Designing a minibinder for a Bernardetia PIN domain protein

The target is a putative nucleic acid-binding protein from Bernardetia that contains a PIN domain.

Target sequence: MKPTLFDTDTLSFFLRNENKNEKKVTQKINEYLKEHEKFTISIITYYELLNGLYFGDSEERTTEIELLLNNHTILPLSKKAAQKAAQIYTKLRSEGNSIAHNDILIAATAIVENLVLITNNNKHFDRIEELKTENWTK

Starting binder: SRAQARRIARVLRILARLPGRVRARAAVAPPAQGRQLRREARVVDTLYQRMQRVQAVSRRGEDPINADIQLGKTEGIIEQTELDMQ

Predicted starting complex, target first:
């Protein structure tokens, strides 16, 4: 399997203690981790997750998730990714398209790090030409 | 599988002793580090019960993919907790 960047939704499947209804995604996550040992997320995805945890979850759940994620790769927002994000934003705006800033930053991280973004929201990202995506829910 | 069953059993043996080791380290650590380690020990307490349930399911020959995922997550938490104790 190619090196990937997980989006927030894909990460949520990994964080669940059990979810038999999402069998295909869970199987692909397991296969990926057998080959690569660790998955990768953006610092932006990590920030988004912490927003939810600090707002509404227990101290124990927050600690568990921080322990889990510290065992995996969390990529910082690099200068190259910020420059790429600005280019993507400017192009999308000139085309009349709107994508959330956090999604643009995540996409830019995947592009500059040469990672495939795993997402089930392909419509959000299809307008970003340089971005490779896969949907593991299908 | 027999390999997965051995892996679950090994993890359970580690989890049986790990919370006590973490709390012992917390008792002699600086206050902020001690508070963090005690939070981690409580997380490890919950992992023991969770892995016991995984073991029961695995003994019935059920859900080997979930068992692999839960093992990997638990082993990762063990590793990170060990690093936090130095």

All structures and effects described here come from computation, and none has been measured by experiment.

1. Judged against the running best, here the starting binder, R39G+R50K+K73H+Q80S is predicted to confer diminished binding. In the binder's second helix, R39 and R50 originally form salt bridges with target E59 and E64. In its third helix, K73 hydrogen-bonds to the backbone of target F14 and R16, and Q80 rests against target L67 and N70. The mutant cannot be placed reliably on the target. Every substitution shortens a contacting side chain, so none can be singled out, and all are dropped.

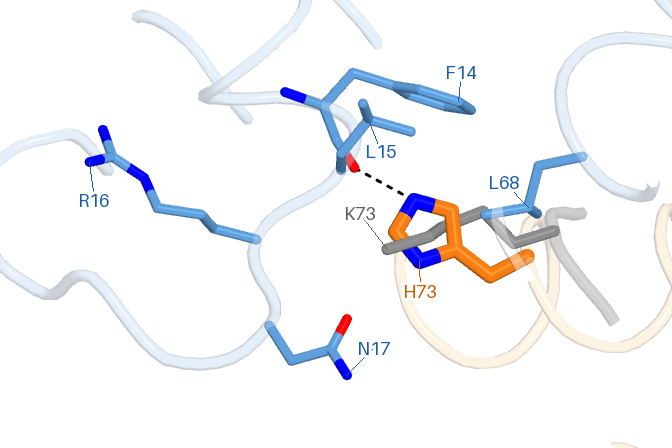
K73H beside target F14, L15, R16, N17 and L68, with the old side chain in gray, the new one in orange and target residues in blue. Only one of the repeated predictions is pictured each time, with dashes for its possible hydrogen bonds; the text follows the consensus of the predictions, so the two can differ.

2. The Q70M mutant should bind the target more avidly than the running best. Binder Q70, in the third helix, hydrogen-bonds to the backbone of target N17 in a loop. Methionine cannot replace that bond and finds no lasting partner, while binder R39 loses its salt bridge to target E59. These contacts do not explain the gain. Q70M is carried forward.

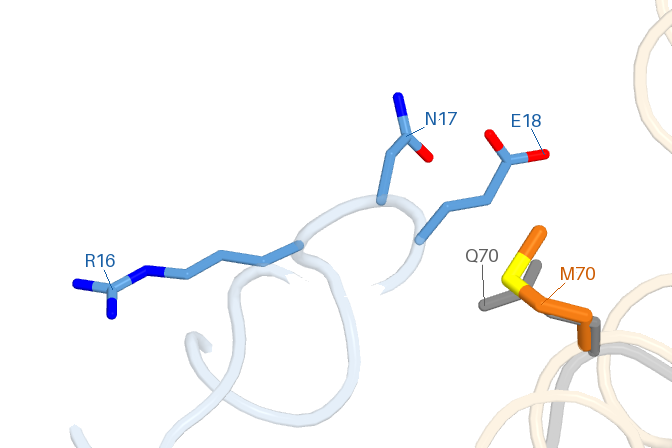
Q70M beside target R16, N17 and E18.

3. R39N+G76D weakens predicted binding. Binder R39 initially lies against target E59, and G76, in the third helix, grazes target N71. The mutant docks differently: its N39 meets target E95 and G96, and its D76 meets target A100 and H101, each making a backbone hydrogen bond. An aspartate may fit poorly where glycine sat so near the target, but its effect cannot be separated from that of R39N. Neither is kept.

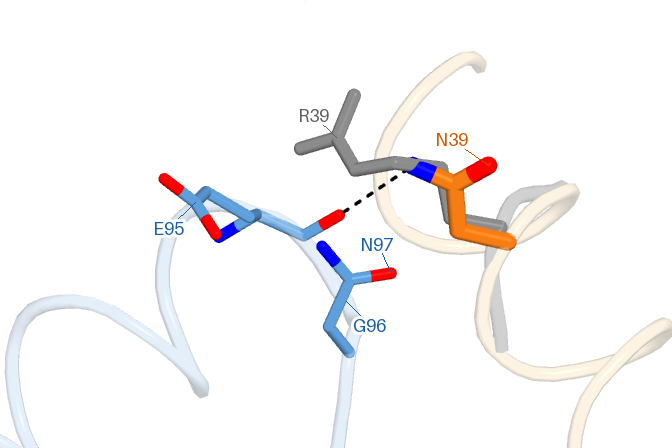
R39N beside target E95, G96 and N97, with the old binder overlaid on the new pose.

4. Q36V vs. the running best: much weaker in the prediction. Binder Q36, in the second helix, only brushes target T63, yet with valine no dependable complex emerges. So slight a contact hardly accounts for this. Valine branches at its beta carbon and is less comfortable in a helix than glutamine, so the cost may lie within the binder itself. Q36 stays.

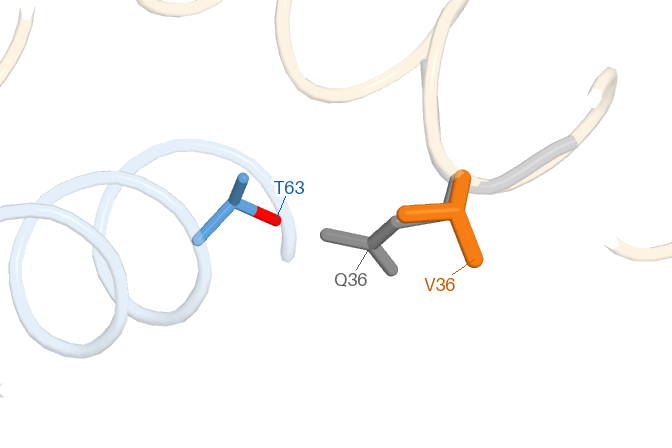
Q36V, overlaid on the earlier pose, beside target T63.

5. Judged against the running best, R53Y+D63K+N66L+D68E is expected to confer greatly diminished binding. Binder R53, in the second helix, and D63, in a loop, have no persistent target partners. In the third helix, N66 skims target N19 and D68 forms a salt bridge with target K34. The mutant's position on the target is uncertain. Glutamate preserves the charge at 68 but changes its reach, which could matter, although the other substitutions may equally be responsible. The set is discarded.

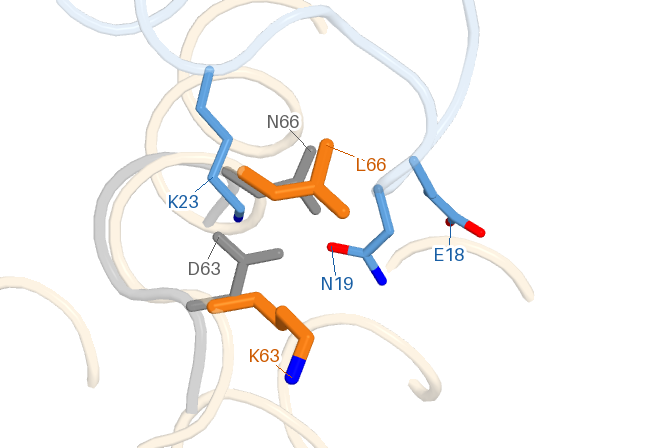
D63K and N66L, overlaid on the earlier pose, beside target E18, N19 and K23.

6. The D63H+K73W mutant should bind the target far more avidly than the running best. Binder position 63 stays clear of the target with either residue. At 73, lysine lies against target F14 and L68 and bonds to nearby backbone. Tryptophan gives up those hydrogen bonds but spreads across target F14, L15, E64, I65 and L68, and hydrogen-bonds to E64. Its broad ring suits this largely nonpolar patch, while the ring NH can serve the acidic rim.

Elsewhere, binder T46 gains a hydrogen bond to target E60 and binder I69 meets target F14, although binder R50 approaches the like-charged target R61. The contacts suggest tryptophan as the main contributor, without excluding a role for H63. Both substitutions are carried forward.

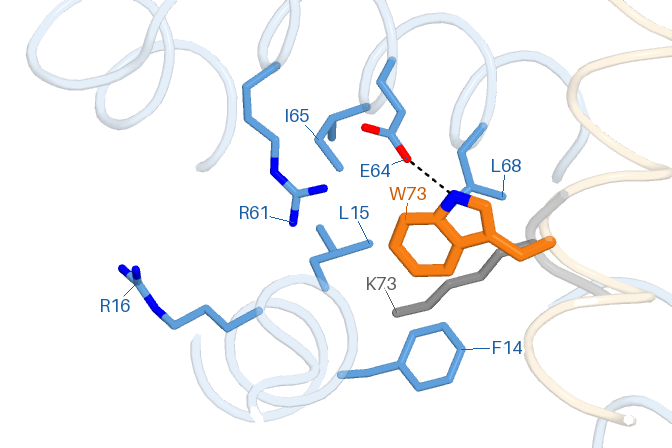
K73W among target F14, L15, R16, R61, E64, I65 and L68.

7. R39Q+E40L+N66G+W73H greatly weakens modelled binding. Beforehand, binder R39 and E40 lie against target E59 and L67, N66 has no regular partner, and W73 covers the nonpolar patch. Afterward, no trustworthy binding arrangement is found. Histidine is smaller and more polar than tryptophan, and glycine may loosen the third helix, but these possibilities are not tested separately. The running best is unchanged.

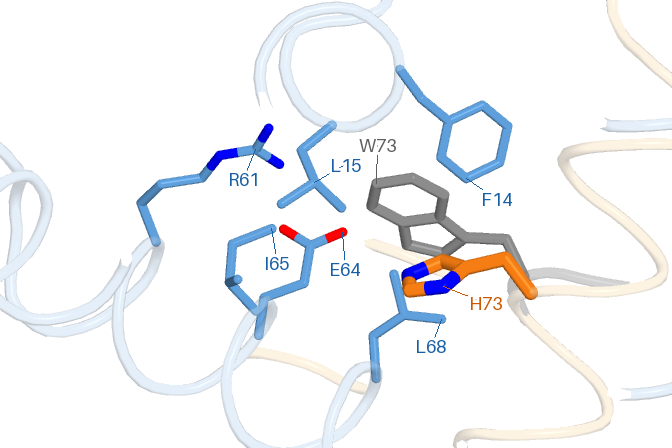
W73H, overlaid on the earlier pose, among target F14, L15, R61, E64, I65 and L68.

8. T46I+M70Q+W73K+T81V vs. the running best: roughly equivalent, as computed. Binder I46 exchanges threonine's hydrogen bond to target E60 for simple packing. Binder Q70 and K73 restore backbone hydrogen bonds around target F14, R16 and N17, and V81, in the third helix, settles against target L67, which threonine only grazed. Binder R42 gains a salt bridge to target E60, while V43 loses touch with target L67 and E79 loses its bond to target N71. Tryptophan is thus dispensable in this combination, perhaps because the added contacts compensate. The mutant is not adopted.

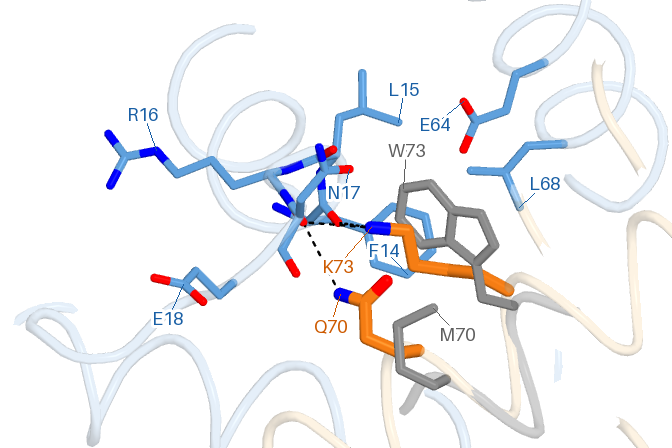
W73K and M70Q beside target F14, L15, R16, N17, E18, E64 and L68.

9. Judged against the running best, M70W confers essentially no change in predicted binding. Binder M70 has no lasting contact, whereas tryptophan reaches target N17. Laying a large ring against this polar loop residue apparently earns little, so an added contact need not be an improvement. M70 is retained.

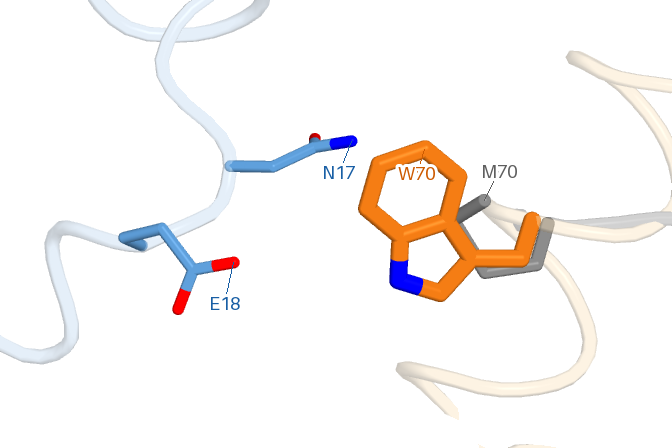
M70W beside target N17 and E18.

10. The V43H mutant should bind the target far less avidly than the running best. Binder V43, in the second helix, nestles among target T63, E64 and L67, where its methyl groups can meet the carbon portions of those side chains. With histidine, the complex cannot be modelled with confidence. The larger, polar ring probably fits badly at such close range. V43 stays.

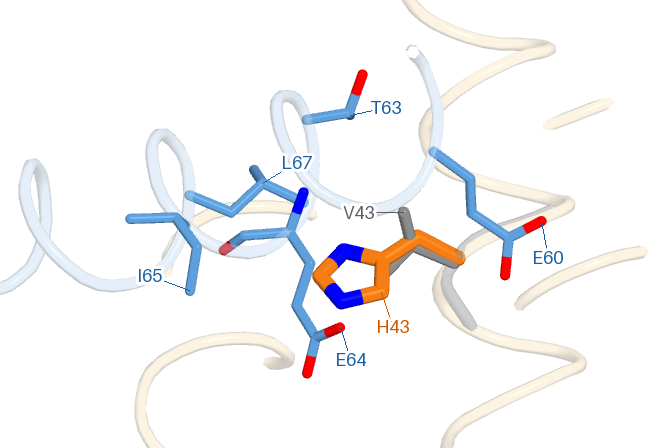
V43H, overlaid on the earlier pose, beside target E60, T63, E64, I65 and L67.

11. Q36K has virtually no effect on predicted binding. Binder Q36 skims target T63, and lysine makes no sustained contact. Losing that touch evidently costs little. Lysine, like glutamine and unlike valine, sits well in a helix, which fits the idea that this position matters through the binder's own structure. Q36K is not taken up.

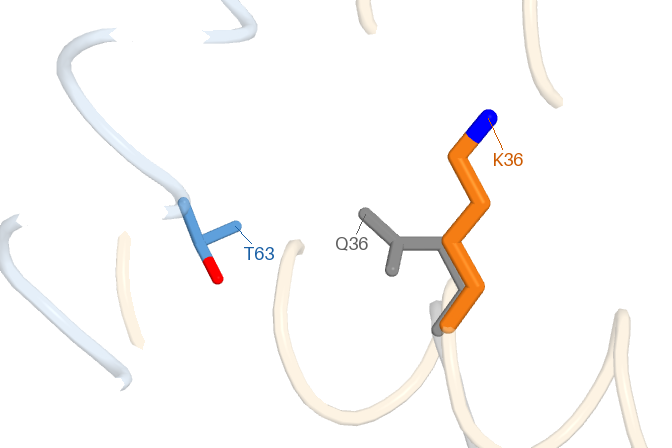
Q36K beside target T63.

12. G76M vs. the running best: much weaker in the model. Binder G76 just reaches target N71, whereas methionine presses against target L68, N71 and H72. Binder I77 gains contact with target E64, but binder D68 loses its salt bridge to target K34, and I69 parts from target F14 and N30. The added bulk probably levers the third helix out of position. This agrees with the G76D-containing mutant and suggests that glycine is useful because it leaves room. G76 stays.

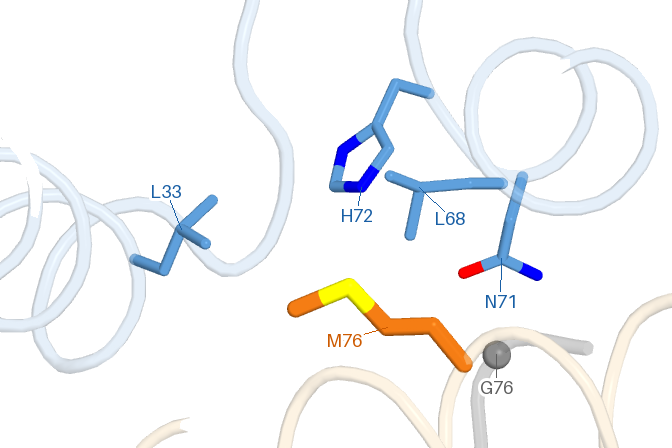
G76M among target L33, L68, N71 and H72.

13. Judged against the running best, R39G+N66R+E79Q+D84Q is predicted to confer sharply diminished binding. Binder R39 lies against target E59, and N66 has no stable partner. Farther along the third helix, E79 hydrogen-bonds to target N71 and D84 brushes target L67. The mutant has no reliable placement. It strips a contacting side chain, puts glycine in a helix and makes the binder more positive, any of which might contribute. Nothing is carried forward.

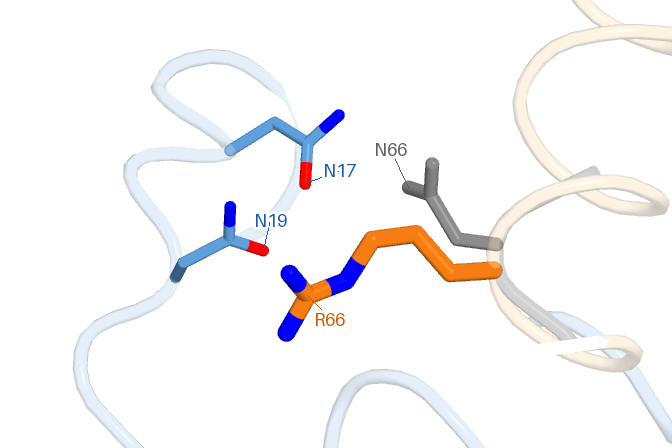
N66R, overlaid on the earlier pose, beside target N17 and N19.

14. The V43Y mutant should bind the target much less avidly than the running best. Tyrosine keeps valine's contacts with target T63, E64 and L67, reaches target E60 and hydrogen-bonds to E64. However, binder T46 loses its bond to target E60 and I69 leaves target F14. Even relief of the like-charge approach between binder R50 and target R61 does not offset the loss. As with histidine, a ring seems too bulky here. V43 is retained.

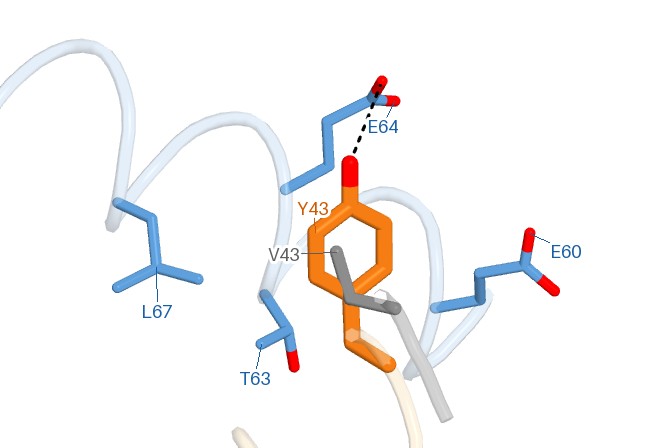
V43Y beside target E60, T63, E64 and L67.

15. I65E+N66Q+M70Q+T81V improves predicted binding. All lie in the binder's third helix. I65 rests on target Q27, which glutamate only grazes, and position 66 remains without a steady partner. Q70 returns, now just brushing target N17, so methionine is not required in this setting. V81 lies against target L67 more fully than threonine does. Replacing a hydroxyl with a methyl beside leucine is plausibly helpful, as is a polar residue at the edge position 65, but no substitution is isolated. The whole set joins the running best.

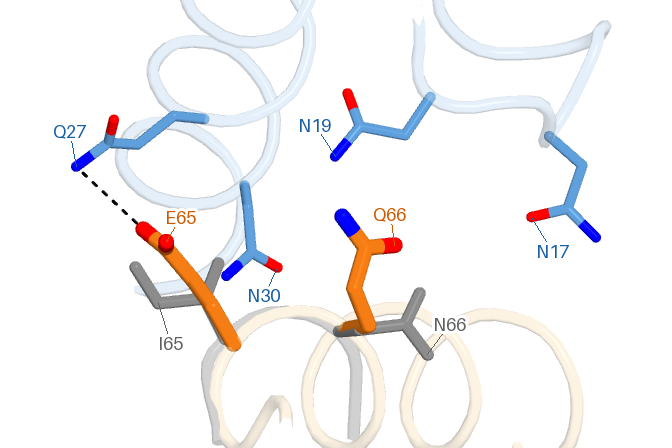
I65E and N66Q beside target N17, N19, Q27 and N30.

16. R42L+V43I+D68E+I69V vs. the running best: weaker, by prediction. Binder L42 cannot keep arginine's salt bridge to target E59, although R39 picks one up. Binder I43 touches the same residues as valine. Binder E68 loses aspartate's links to target N30 and K34, and V69 meets target T26 in place of F14 and N30. The backbone of binder G76 also loses a hydrogen bond to target N71. Several conservative changes together can evidently disturb a close fit. The set is dropped.

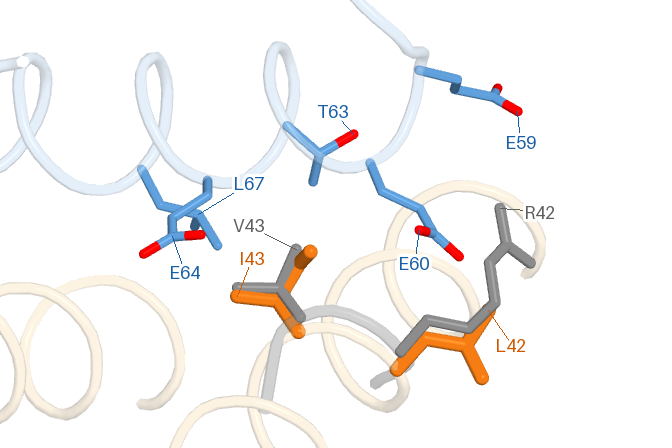
V43I and R42L beside target E59, E60, T63, E64 and L67.

17. Judged against the running best, E40L is expected to confer greatly diminished binding. Binder position 40 lies against target L67 with either side chain, and pairing two leucines might seem attractive. Yet binder V43 loses target L67, G76 loses its bond to target N71, and the salt bridge to target E59 passes from binder R42 to R39. New contacts of binder R39 with target T63 and Q80 with target N71 do not compensate. Leucine may shift how the helices sit, though the size of the loss is not fully explained. E40 stays.

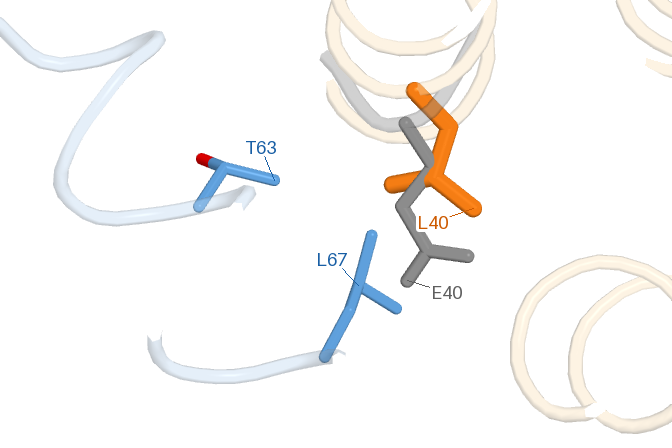
E40L beside target T63 and L67.

18. The V81M mutant should bind the target about as well as the running best does. Both side chains lie against target L67. Binder Q80 gains packing and a hydrogen bond to the backbone of target N71, while binder E79 loses its bond to that residue and V43 loses target L67. The exchanges appear to balance, suggesting some latitude in size at 81. V81 is kept.

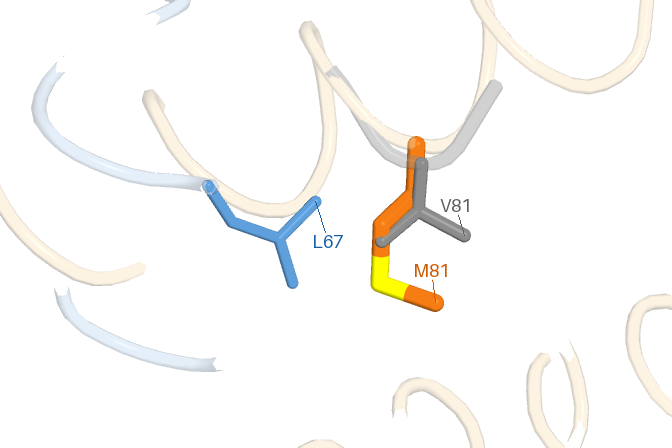
V81M beside target L67.

19. R39Q+V43R+I69L+V81M severely weakens computed binding. In the running best, binder R39 meets target E59, V43 sits among target E60, T63, E64 and L67, I69 meets target F14 and N30, and V81 meets target L67. No credible complex is obtained for the mutant. V81M is tolerated alone, and earlier large residues at 43 fare badly, so V43R is a reasonable, unproven suspect despite the nearby acidic residues. These substitutions are discarded.

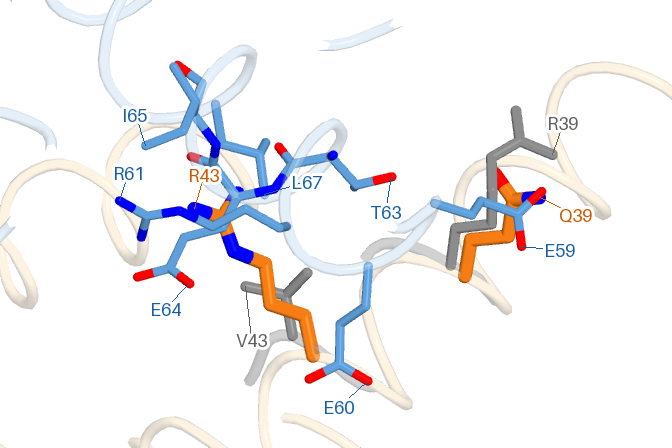
V43R and R39Q, overlaid on the earlier pose, beside target E59, E60, R61, T63, E64, I65 and L67.

The best design overall is mutant 15, which differs from the start by D63H+I65E+N66Q+K73W+T81V. It is predicted to bind far better than the starting binder, with a confidently modelled interface.

Final binder: SRAQARRIARVLRILARLPGRVRARAAVAPPAQGRQLRREARVVDTLYQRMQRVQAVSRRGEHPEQADIQLGWTEGIIEQVELDMQ

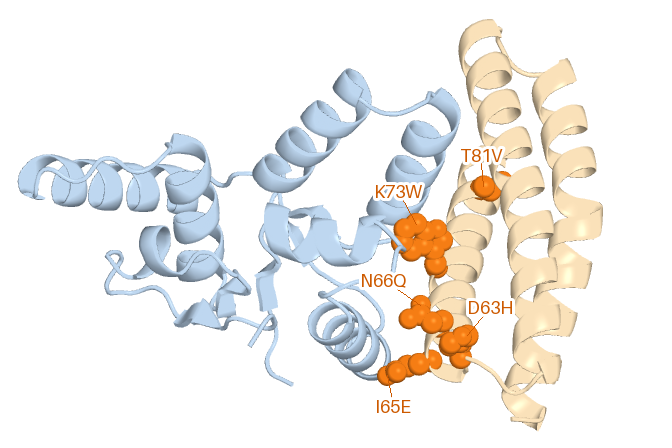
The final complex, with the target in pale blue, the binder in pale orange and side chains that differ from the start as orange spheres.

For this target, the predictions favor a close fit by the binder's second and third helices, with a nonpolar center and polar edges. Tryptophan at binder 73 suits the patch around target F14, L15, I65 and L68, although lysine serves in one combination. Binder I69 and I77 extend that packing, and valine or methionine at 81 covers target L67. Binder 43 is best kept compact and nonpolar, and 76 as glycine.

Around this center, the favored design pairs binder R42 and R50 with target E59 and E64, binder T46 with target E60, binder D68 with target N30 and K34, and binder E79 with target N71. Binder R39, E40 and Q80 add packing. Most of these roles are inferred from contacts and combined substitutions, while binder 70 appears permissive.

The clearest things to avoid, according to the predictions, are rings at binder 43, bulk at 76, leucine at 40 and valine at 36. A new contact is of little value if it displaces the rest of the interface.